User: The target is an MBL fold metallo-hydrolase from a Verrucomicrobiota bacterium.

Target sequence: MKIKALKRVVERRPFRPFTVRLTNGARYRFQEPRDVGAPRDCHTLVYFGPTELVLIDPENIVEILPRANR

Starting nanobody, numbered sequentially along the chain: QVQLVESGGALVQPGGSLRLSCAASGFTDDFYVDSWYRQAPGKEREWVAAIKSDGSQTSYEDSVKGRFTISRDDARNTVYLQMNSLKPEDTAVYYCARFVRGSDGWYTYWGQGTQVTVSS

Reply: All structures and binding outcomes here are computed predictions, not measurements.

User: What does Ser35→Phe/Trp106→Met do to the binder?

Reply: Ser35 in CDR1 grazes target Leu55, and Trp106 in CDR3 rests on target Gly37, Ala38 and Phe48. By the model, this design is less likely to bind than the start, which is kept. The nanobody sits differently, with Phe35 against target Pro39, Thr44 and Val46, and Met106 against Gly37 and Phe48. Extra bulk at position 35 may force the shift.

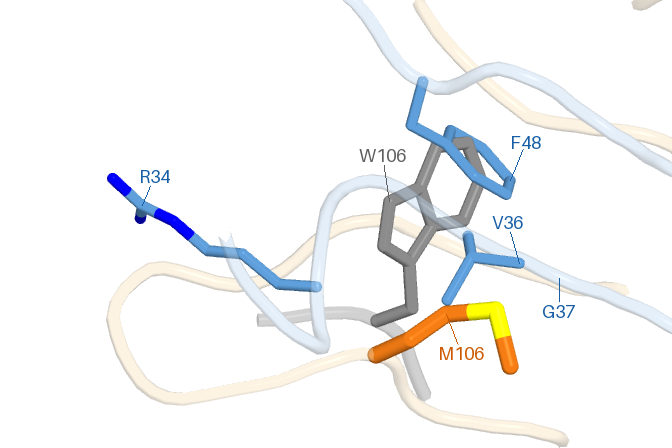
Trp106→Met is shown near target Gly37 and Phe48, with the old binder laid onto the new pose, the old side chain gray, the new one orange and target residues blue. Here and below, any dashes link polar atoms that lie close in one sampled model; only those that persist from model to model count as bonds in the text.

User: And Phe99→Ile/Ser103→Tyr/Asp104→Gly, all in CDR3?

Reply: Phe99 touches target His43, Thr44, Val46 and Leu55, Ser103 has no stable partner, and Asp104's backbone hydrogen-bonds to target Arg40. The model rates this design more likely to bind, making it the best design so far. Ile99 meets target Pro39, His43 and Val46, Gly104 keeps the backbone bond, and Tyr103 finds no lasting contact. The binder's framework Tyr37 gains a hydrogen bond to target His43, and Trp106 reaches target Pro39. The smaller isoleucine may let its neighbors settle closer, though no swap is isolated.

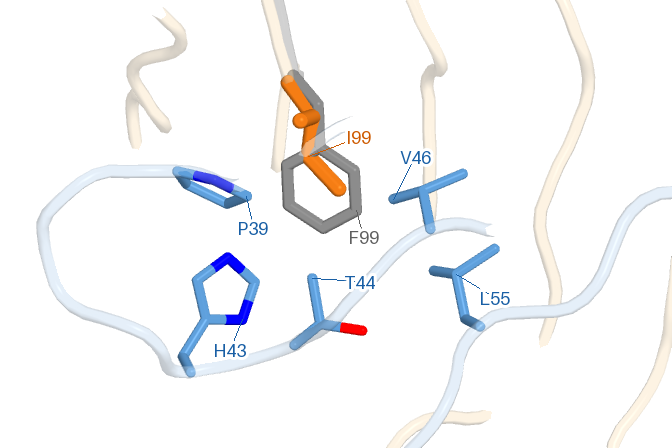
Phe99→Ile is shown with target Pro39, His43, Thr44, Val46 and Leu55.

User: What about Ser35→Asn/Lys52→Arg/Trp106→Val?

Reply: Ser35 brushes target Leu55, and Lys52 in CDR2 lies against target Phe48 and Leu53. Trp106 covers target Gly37 through Pro39 and Phe48, and pairs backbones with Arg40. Binding is predicted to be far less likely, so the swaps are dropped. No reliable pose emerges to explain why.

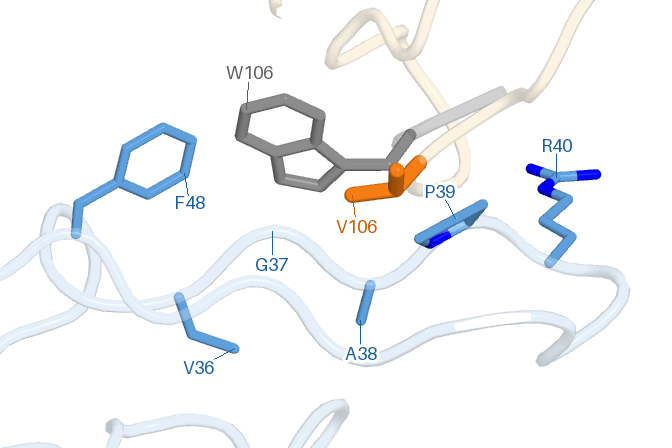
Trp106→Val is laid onto the earlier pose beside target Val36 through Arg40 and Phe48.

User: How does Val100→Pro/Trp106→Val fare?

Reply: Val100 has no steady partner, while Trp106 holds the contacts just described. This design is more likely to bind, by the model, and becomes the best design so far. Val106 touches target Pro39 and forms backbone hydrogen bonds with Ala38 and Arg40, while Pro100 skims target Gly37. Binder Arg101 now reaches target Arg34 and Phe48, and binder Val33 reaches target Val46, although Gly104 loses its bond to Arg40. A rigid proline and a compact valine may together reshape CDR3 to follow the target's backbone.

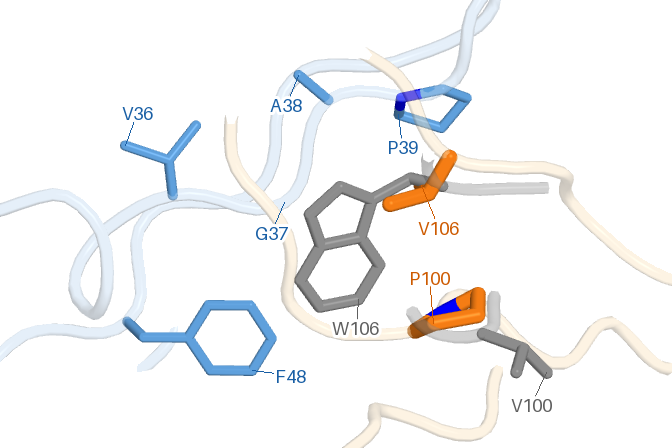
Val100→Pro/Trp106→Val is shown with target Val36 through Pro39 and Phe48.

User: What happens with Gln57→Arg/Gly102→Asp/Tyr103→Leu?

Reply: Gln57 in CDR2 bonds to target Gly49's backbone and touches Glu52. Gly102 pairs backbones with target Val36 and Ala38. Tyr103 now nestles among target Val10, Arg12, Phe15, Pro33 and Val36, hydrogen-bonding to the backbones of Val9 and Arg12. The model finds this design far less likely to bind and cannot place it reliably. Leucine lacks tyrosine's hydroxyl, and aspartate may crowd the paired backbones.

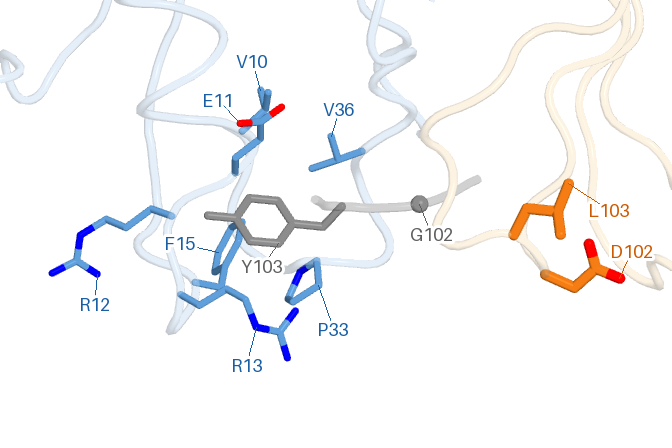
Gly102→Asp/Tyr103→Leu is laid onto the earlier pose near target Val10, Phe15, Pro33 and Val36.

User: And Tyr103→Ser/Val106→Tyr?

Reply: Tyr103 fills that largely nonpolar pocket, and Val106 runs along target Ala38 through Arg40. Predicted binding becomes much less likely. Ser103 still touches target Val10, Phe15 and Pro33 but makes neither of tyrosine's hydrogen bonds, and Tyr106 keeps only the Arg40 backbone bond. Binder Gly104 loses a backbone bond to target Val10, though binder Arg101 gains one to target Arg34's backbone. Serine is probably too short to anchor the loop, and bulk at 106 may add strain.

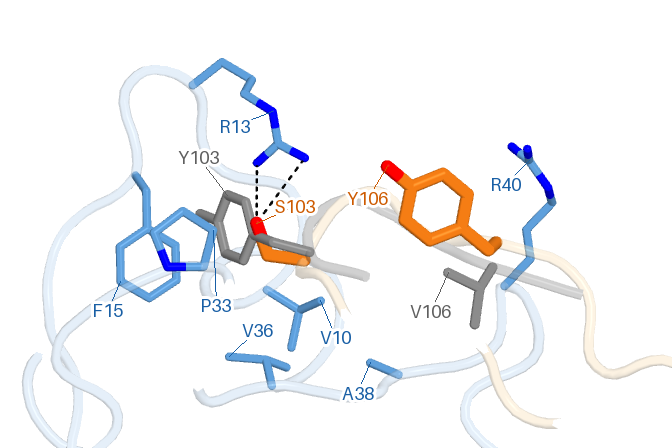
Tyr103→Ser/Val106→Tyr is shown with target Val10, Phe15, Pro33, Ala38 and Arg40.

User: What does Arg101→Val/Thr108→Ser do?

Reply: Arg101 leans on target Arg34 and Phe48, while Thr108, also in CDR3, touches and hydrogen-bonds to target His43. The design is far less likely to bind, by the model. Ser108 preserves those contacts, but Val101 reaches only Phe48. Despite some new packing elsewhere, binder Tyr103 loses both hydrogen bonds, suggesting that the long arginine helps position the loop.

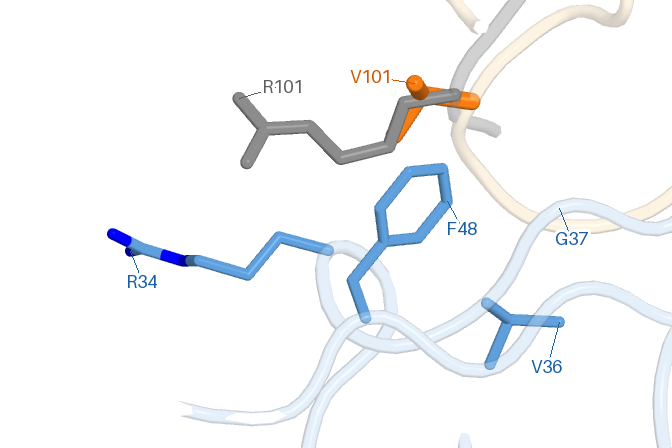
Arg101→Val is shown with target Arg34, Val36, Gly37 and Phe48.

User: How about Val33→Tyr/Gln57→Ile?

Reply: Val33 in CDR1 sits on the target's strand residues Val46, Phe48 and Leu53, and Gln57 meets target Gly49 and Glu52. The model makes binding far less likely, with no dependable pose. Tyrosine may be too large for that hydrophobic patch, and isoleucine's side chain cannot hydrogen-bond.

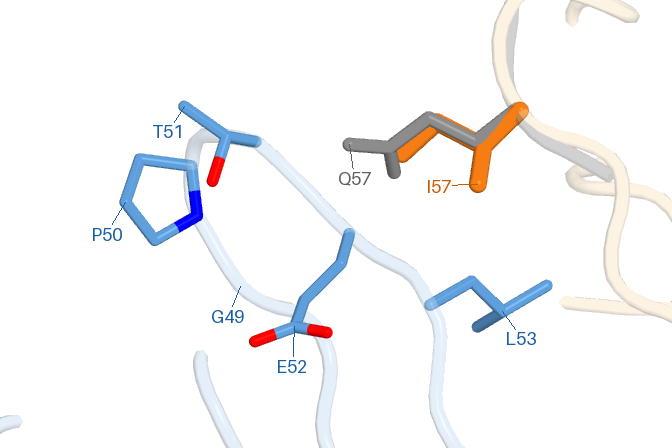
Gln57→Ile is laid onto the earlier pose beside target Gly49 through Leu53.

User: And Gly102→Ser/Gly104→Arg?

Reply: These glycines bond to the target's backbone, Gly102 at Val36 and Ala38, and Gly104 at Val10. This design is much less likely to bind in the prediction, and its placement is uncertain. Side chains here may obstruct the close approach or the bend around binder Tyr103.

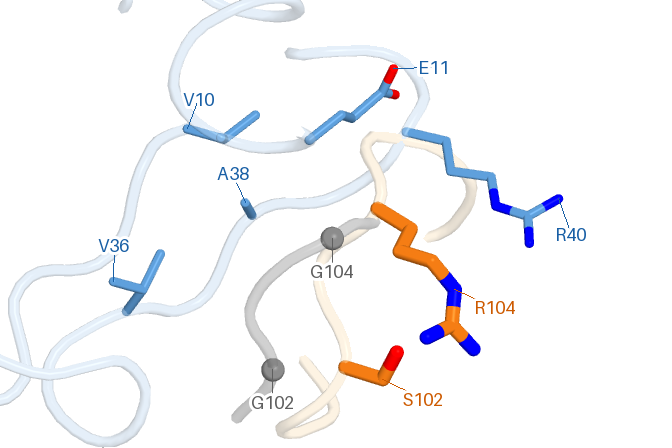
Gly102→Ser/Gly104→Arg is laid onto the earlier pose near target Val10, Val36 and Ala38.

User: What comes of Val33→Ile/Gln57→Thr/Tyr103→Ser?

Reply: Val33 rests on the hydrophobic strands, Gln57 meets target Gly49 and Glu52, and Tyr103 occupies its pocket. By the model, binding is far less likely, and no pose is trustworthy. Losing the tyrosine is a plausible cause, but the other swaps could contribute.

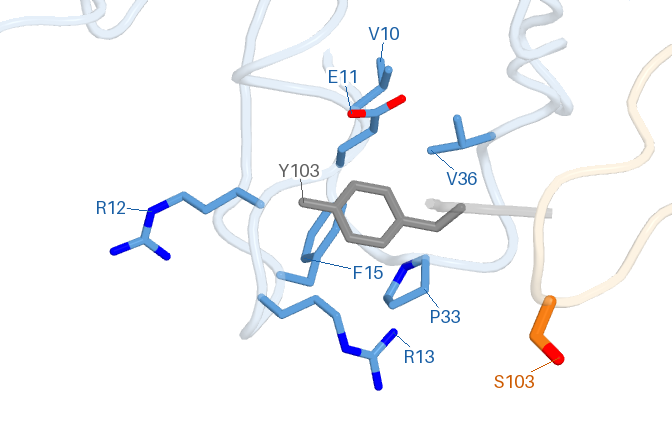
Tyr103→Ser is laid onto the earlier pose among target Val10, Arg12, Phe15, Pro33 and Val36.

User: What about Tyr32→Arg/Tyr103→Asn/Thr108→Ile?

Reply: Tyr32 in CDR1 grazes target Phe48, Tyr103 fills the pocket, and Thr108 bonds to target His43. The model rates this design far less likely to bind and leaves its position unresolved. Asparagine probably cannot replace the ring's packing, and isoleucine lacks threonine's hydroxyl.

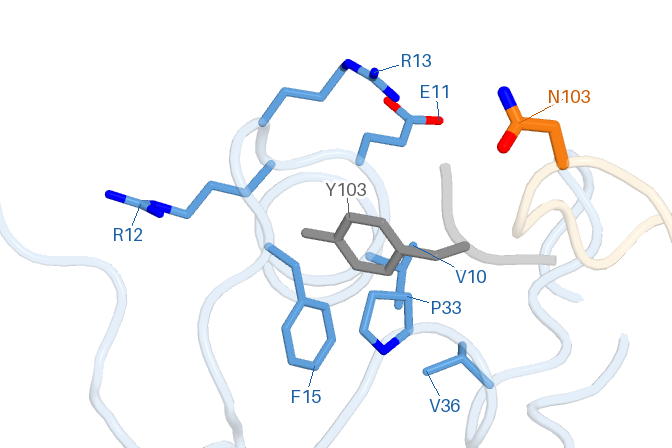
Tyr103→Asn is laid onto the earlier pose among target Val10, Arg12, Phe15, Pro33 and Val36.

User: And Gln57→Tyr/Gly102→Val?

Reply: Gln57 contacts target Gly49 and Glu52, while Gly102 pairs with target Val36 and Ala38. Binding comes out much less likely in the model. There is no convincing pose, but a branched valine could plausibly push the paired backbones apart.

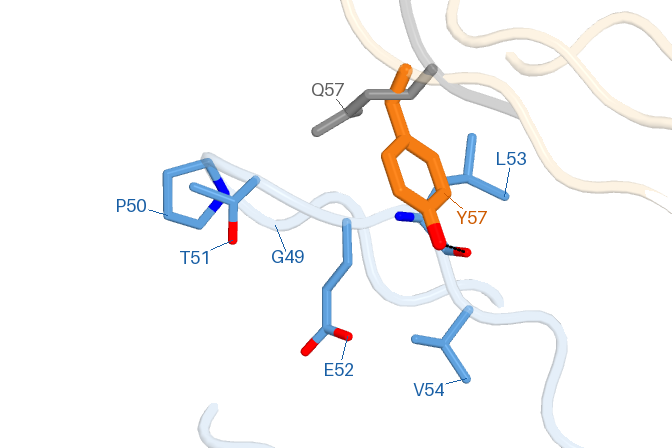
Gln57→Tyr is shown with target Gly49 through Val54.

User: How does Phe31→Val/Ser59→Asp/Tyr103→Gly fare?

Reply: Phe31 in CDR1 has no steady contact at this stage, Ser59 in CDR2 bonds to target Leu53's backbone, and Tyr103 sits in the pocket. The design is predicted to be far less likely to bind, without a settled pose. Glycine would leave the pocket empty, and aspartate may suit the nonpolar strand poorly.

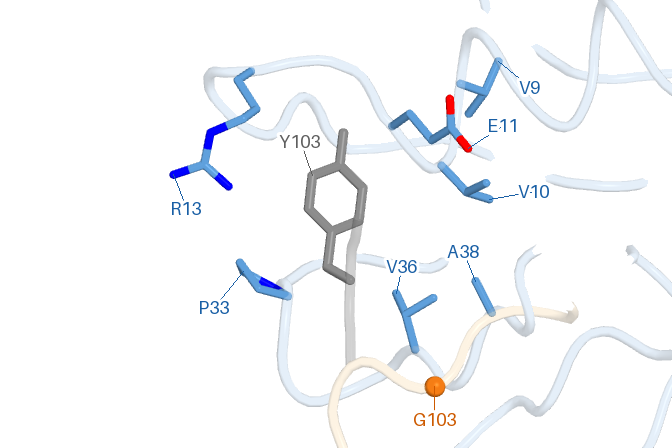
Tyr103→Gly is laid onto the earlier pose near target Val9, Val10, Pro33 and Val36.

User: What happens with Phe31→Asp/Ser35→Asn?

Reply: Phe31 lacks a stable partner, and Ser35 only brushes target Leu55. The model finds this design more likely to bind, so it becomes the best design so far. Asp31 and Asn35 touch no more than their predecessors, so their contacts do not explain the gain. Binder Arg101 adds a hydrogen bond to target Arg34's backbone, perhaps an indirect effect.

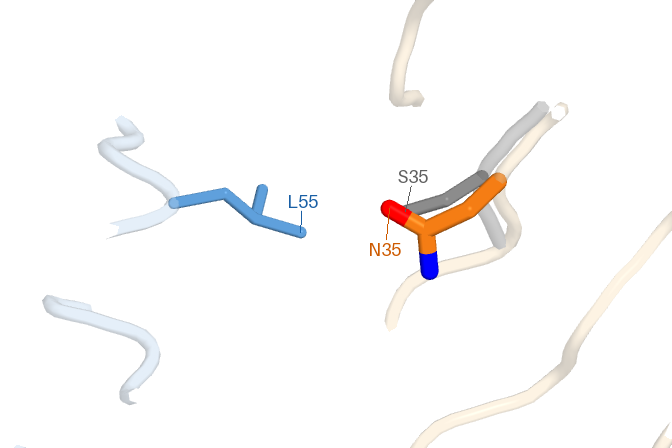
Ser35→Asn is shown with target Leu55.

User: And Ile51→Tyr/Val106→Leu?

Reply: Ile51 in CDR2 skims target Leu53, while Val106 touches target Pro39 and bonds to Ala38 and Arg40. This design is less likely to bind, by the model. Tyr51 has no steady contact, and Leu106 retains only the Arg40 bond. Binder Gly105 gains a bond to that arginine, but binder Val33 and Lys52 lose packing on the target's strands. Either larger side chain may nudge the nanobody out of place.

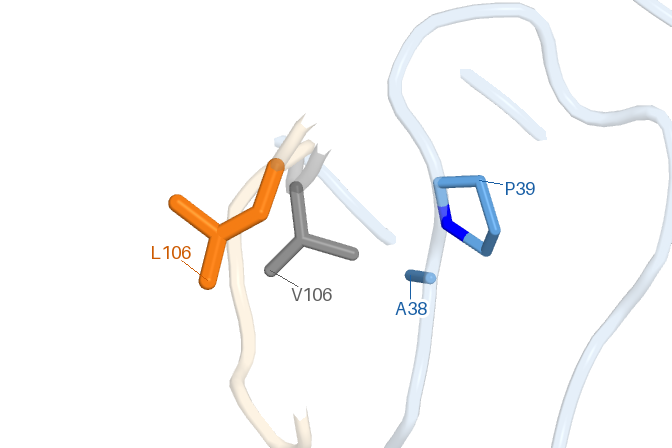
Val106→Leu is shown with target Ala38 and Pro39.

User: What does Gln57→Thr/Tyr103→Ser/Gly104→Asp do?

Reply: Gln57 now rests on target Glu52 and Leu53, Tyr103 holds the pocket, and Gly104 pairs with target Val10. The model judges binding far less likely and offers no reliable pose. Changing both the ring and its flexible neighbor may dislodge the tip of CDR3.

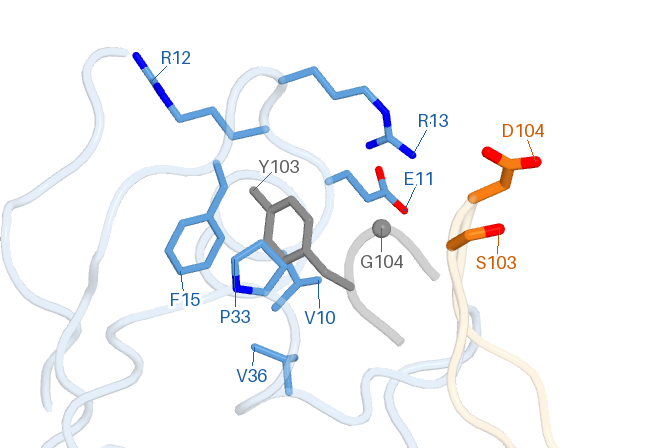
Tyr103→Ser/Gly104→Asp is laid onto the earlier pose near target Val10, Glu11, Phe15 and Pro33.

User: How about Arg101→Asn/Thr108→His?

Reply: Arg101 lies against target Phe48 and Arg34, bonding to the latter's backbone despite their like charges. Thr108 bonds to target His43. Predicted binding is much less likely, with the placement uncertain. Asparagine may be too short to span arginine's contacts, and histidine may crowd His43.

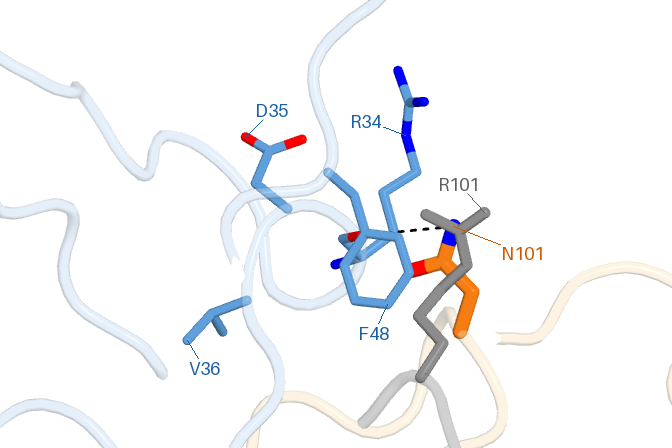
Arg101→Asn is laid onto the earlier pose near target Arg34, Asp35, Val36 and Phe48.

User: And Gly102→Asn/Thr108→Ile?

Reply: Gly102 pairs with target Val36 and Ala38, and Thr108 with target His43. The design is far less likely to bind, by the model, and has no dependable pose. Every replacement of Gly102 fares similarly, which suggests little room there, although each comes with other swaps.

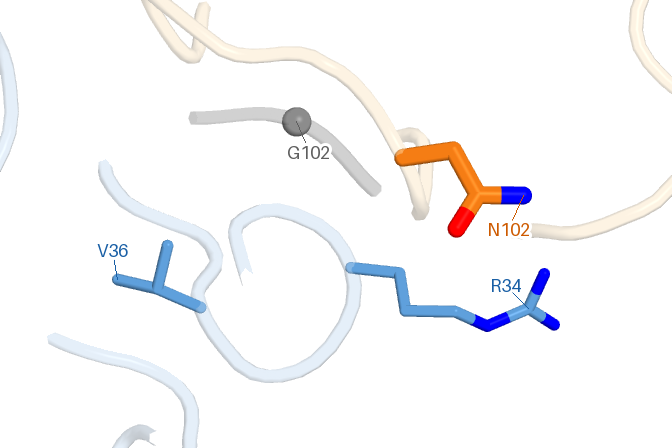
Gly102→Asn is shown with target Arg34 and Val36.

User: Which design is best overall?

Reply: It carries Phe31→Asp/Ser35→Asn/Phe99→Ile/Val100→Pro/Ser103→Tyr/Asp104→Gly/Trp106→Val. By the model, it is far more likely to bind than the start, and its interface is confidently predicted.

Its sequence is: QVQLVESGGALVQPGGSLRLSCAASGFTDDDYVDNWYRQAPGKEREWVAAIKSDGSQTSYEDSVKGRFTISRDDARNTVYLQMNSLKPEDTAVYYCARIPRGYGGVYTYWGQGTQVTVSS

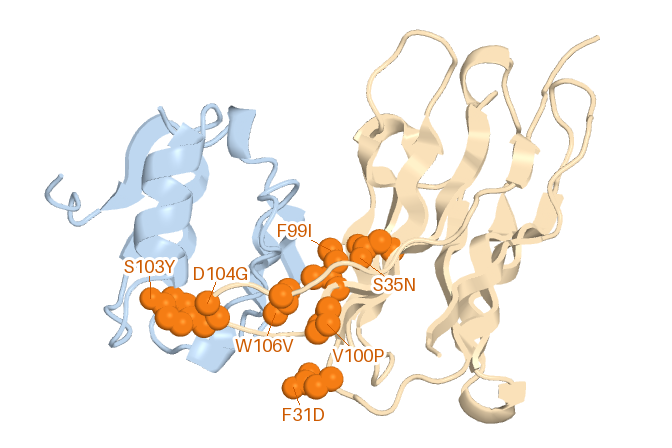
The whole final complex is shown with the target pale blue, the binder pale orange and side chains that differ from the start as orange spheres.

User: What does this target want from a binder?

Reply: The predictions favor a CDR3 that follows the target's loops backbone to backbone. Tyr103 supplies a ring for the nonpolar pocket and a hydroxyl for hydrogen bonding, flanked by glycines at 102 and 104. Compact hydrophobic Ile99 and Val106 suit the surface around target Pro39, alongside Pro100, while long Arg101 spans target Arg34 and Phe48.

Binder Val33, Trp47, Ala50 and Lys52 cover the hydrophobic strands at target Val46, Phe48, Leu53 and Leu55, with the binder's polar Gln57 and Ser59 beside them. Binder Tyr37, Thr108 and Trp110 surround target His43.

The predictions disfavor adding side chains at binder positions 102 and 104, replacing Tyr103, shortening Arg101, or enlarging Val33 or Val106. Because the swaps all come in groups, each of these preferences remains an inference.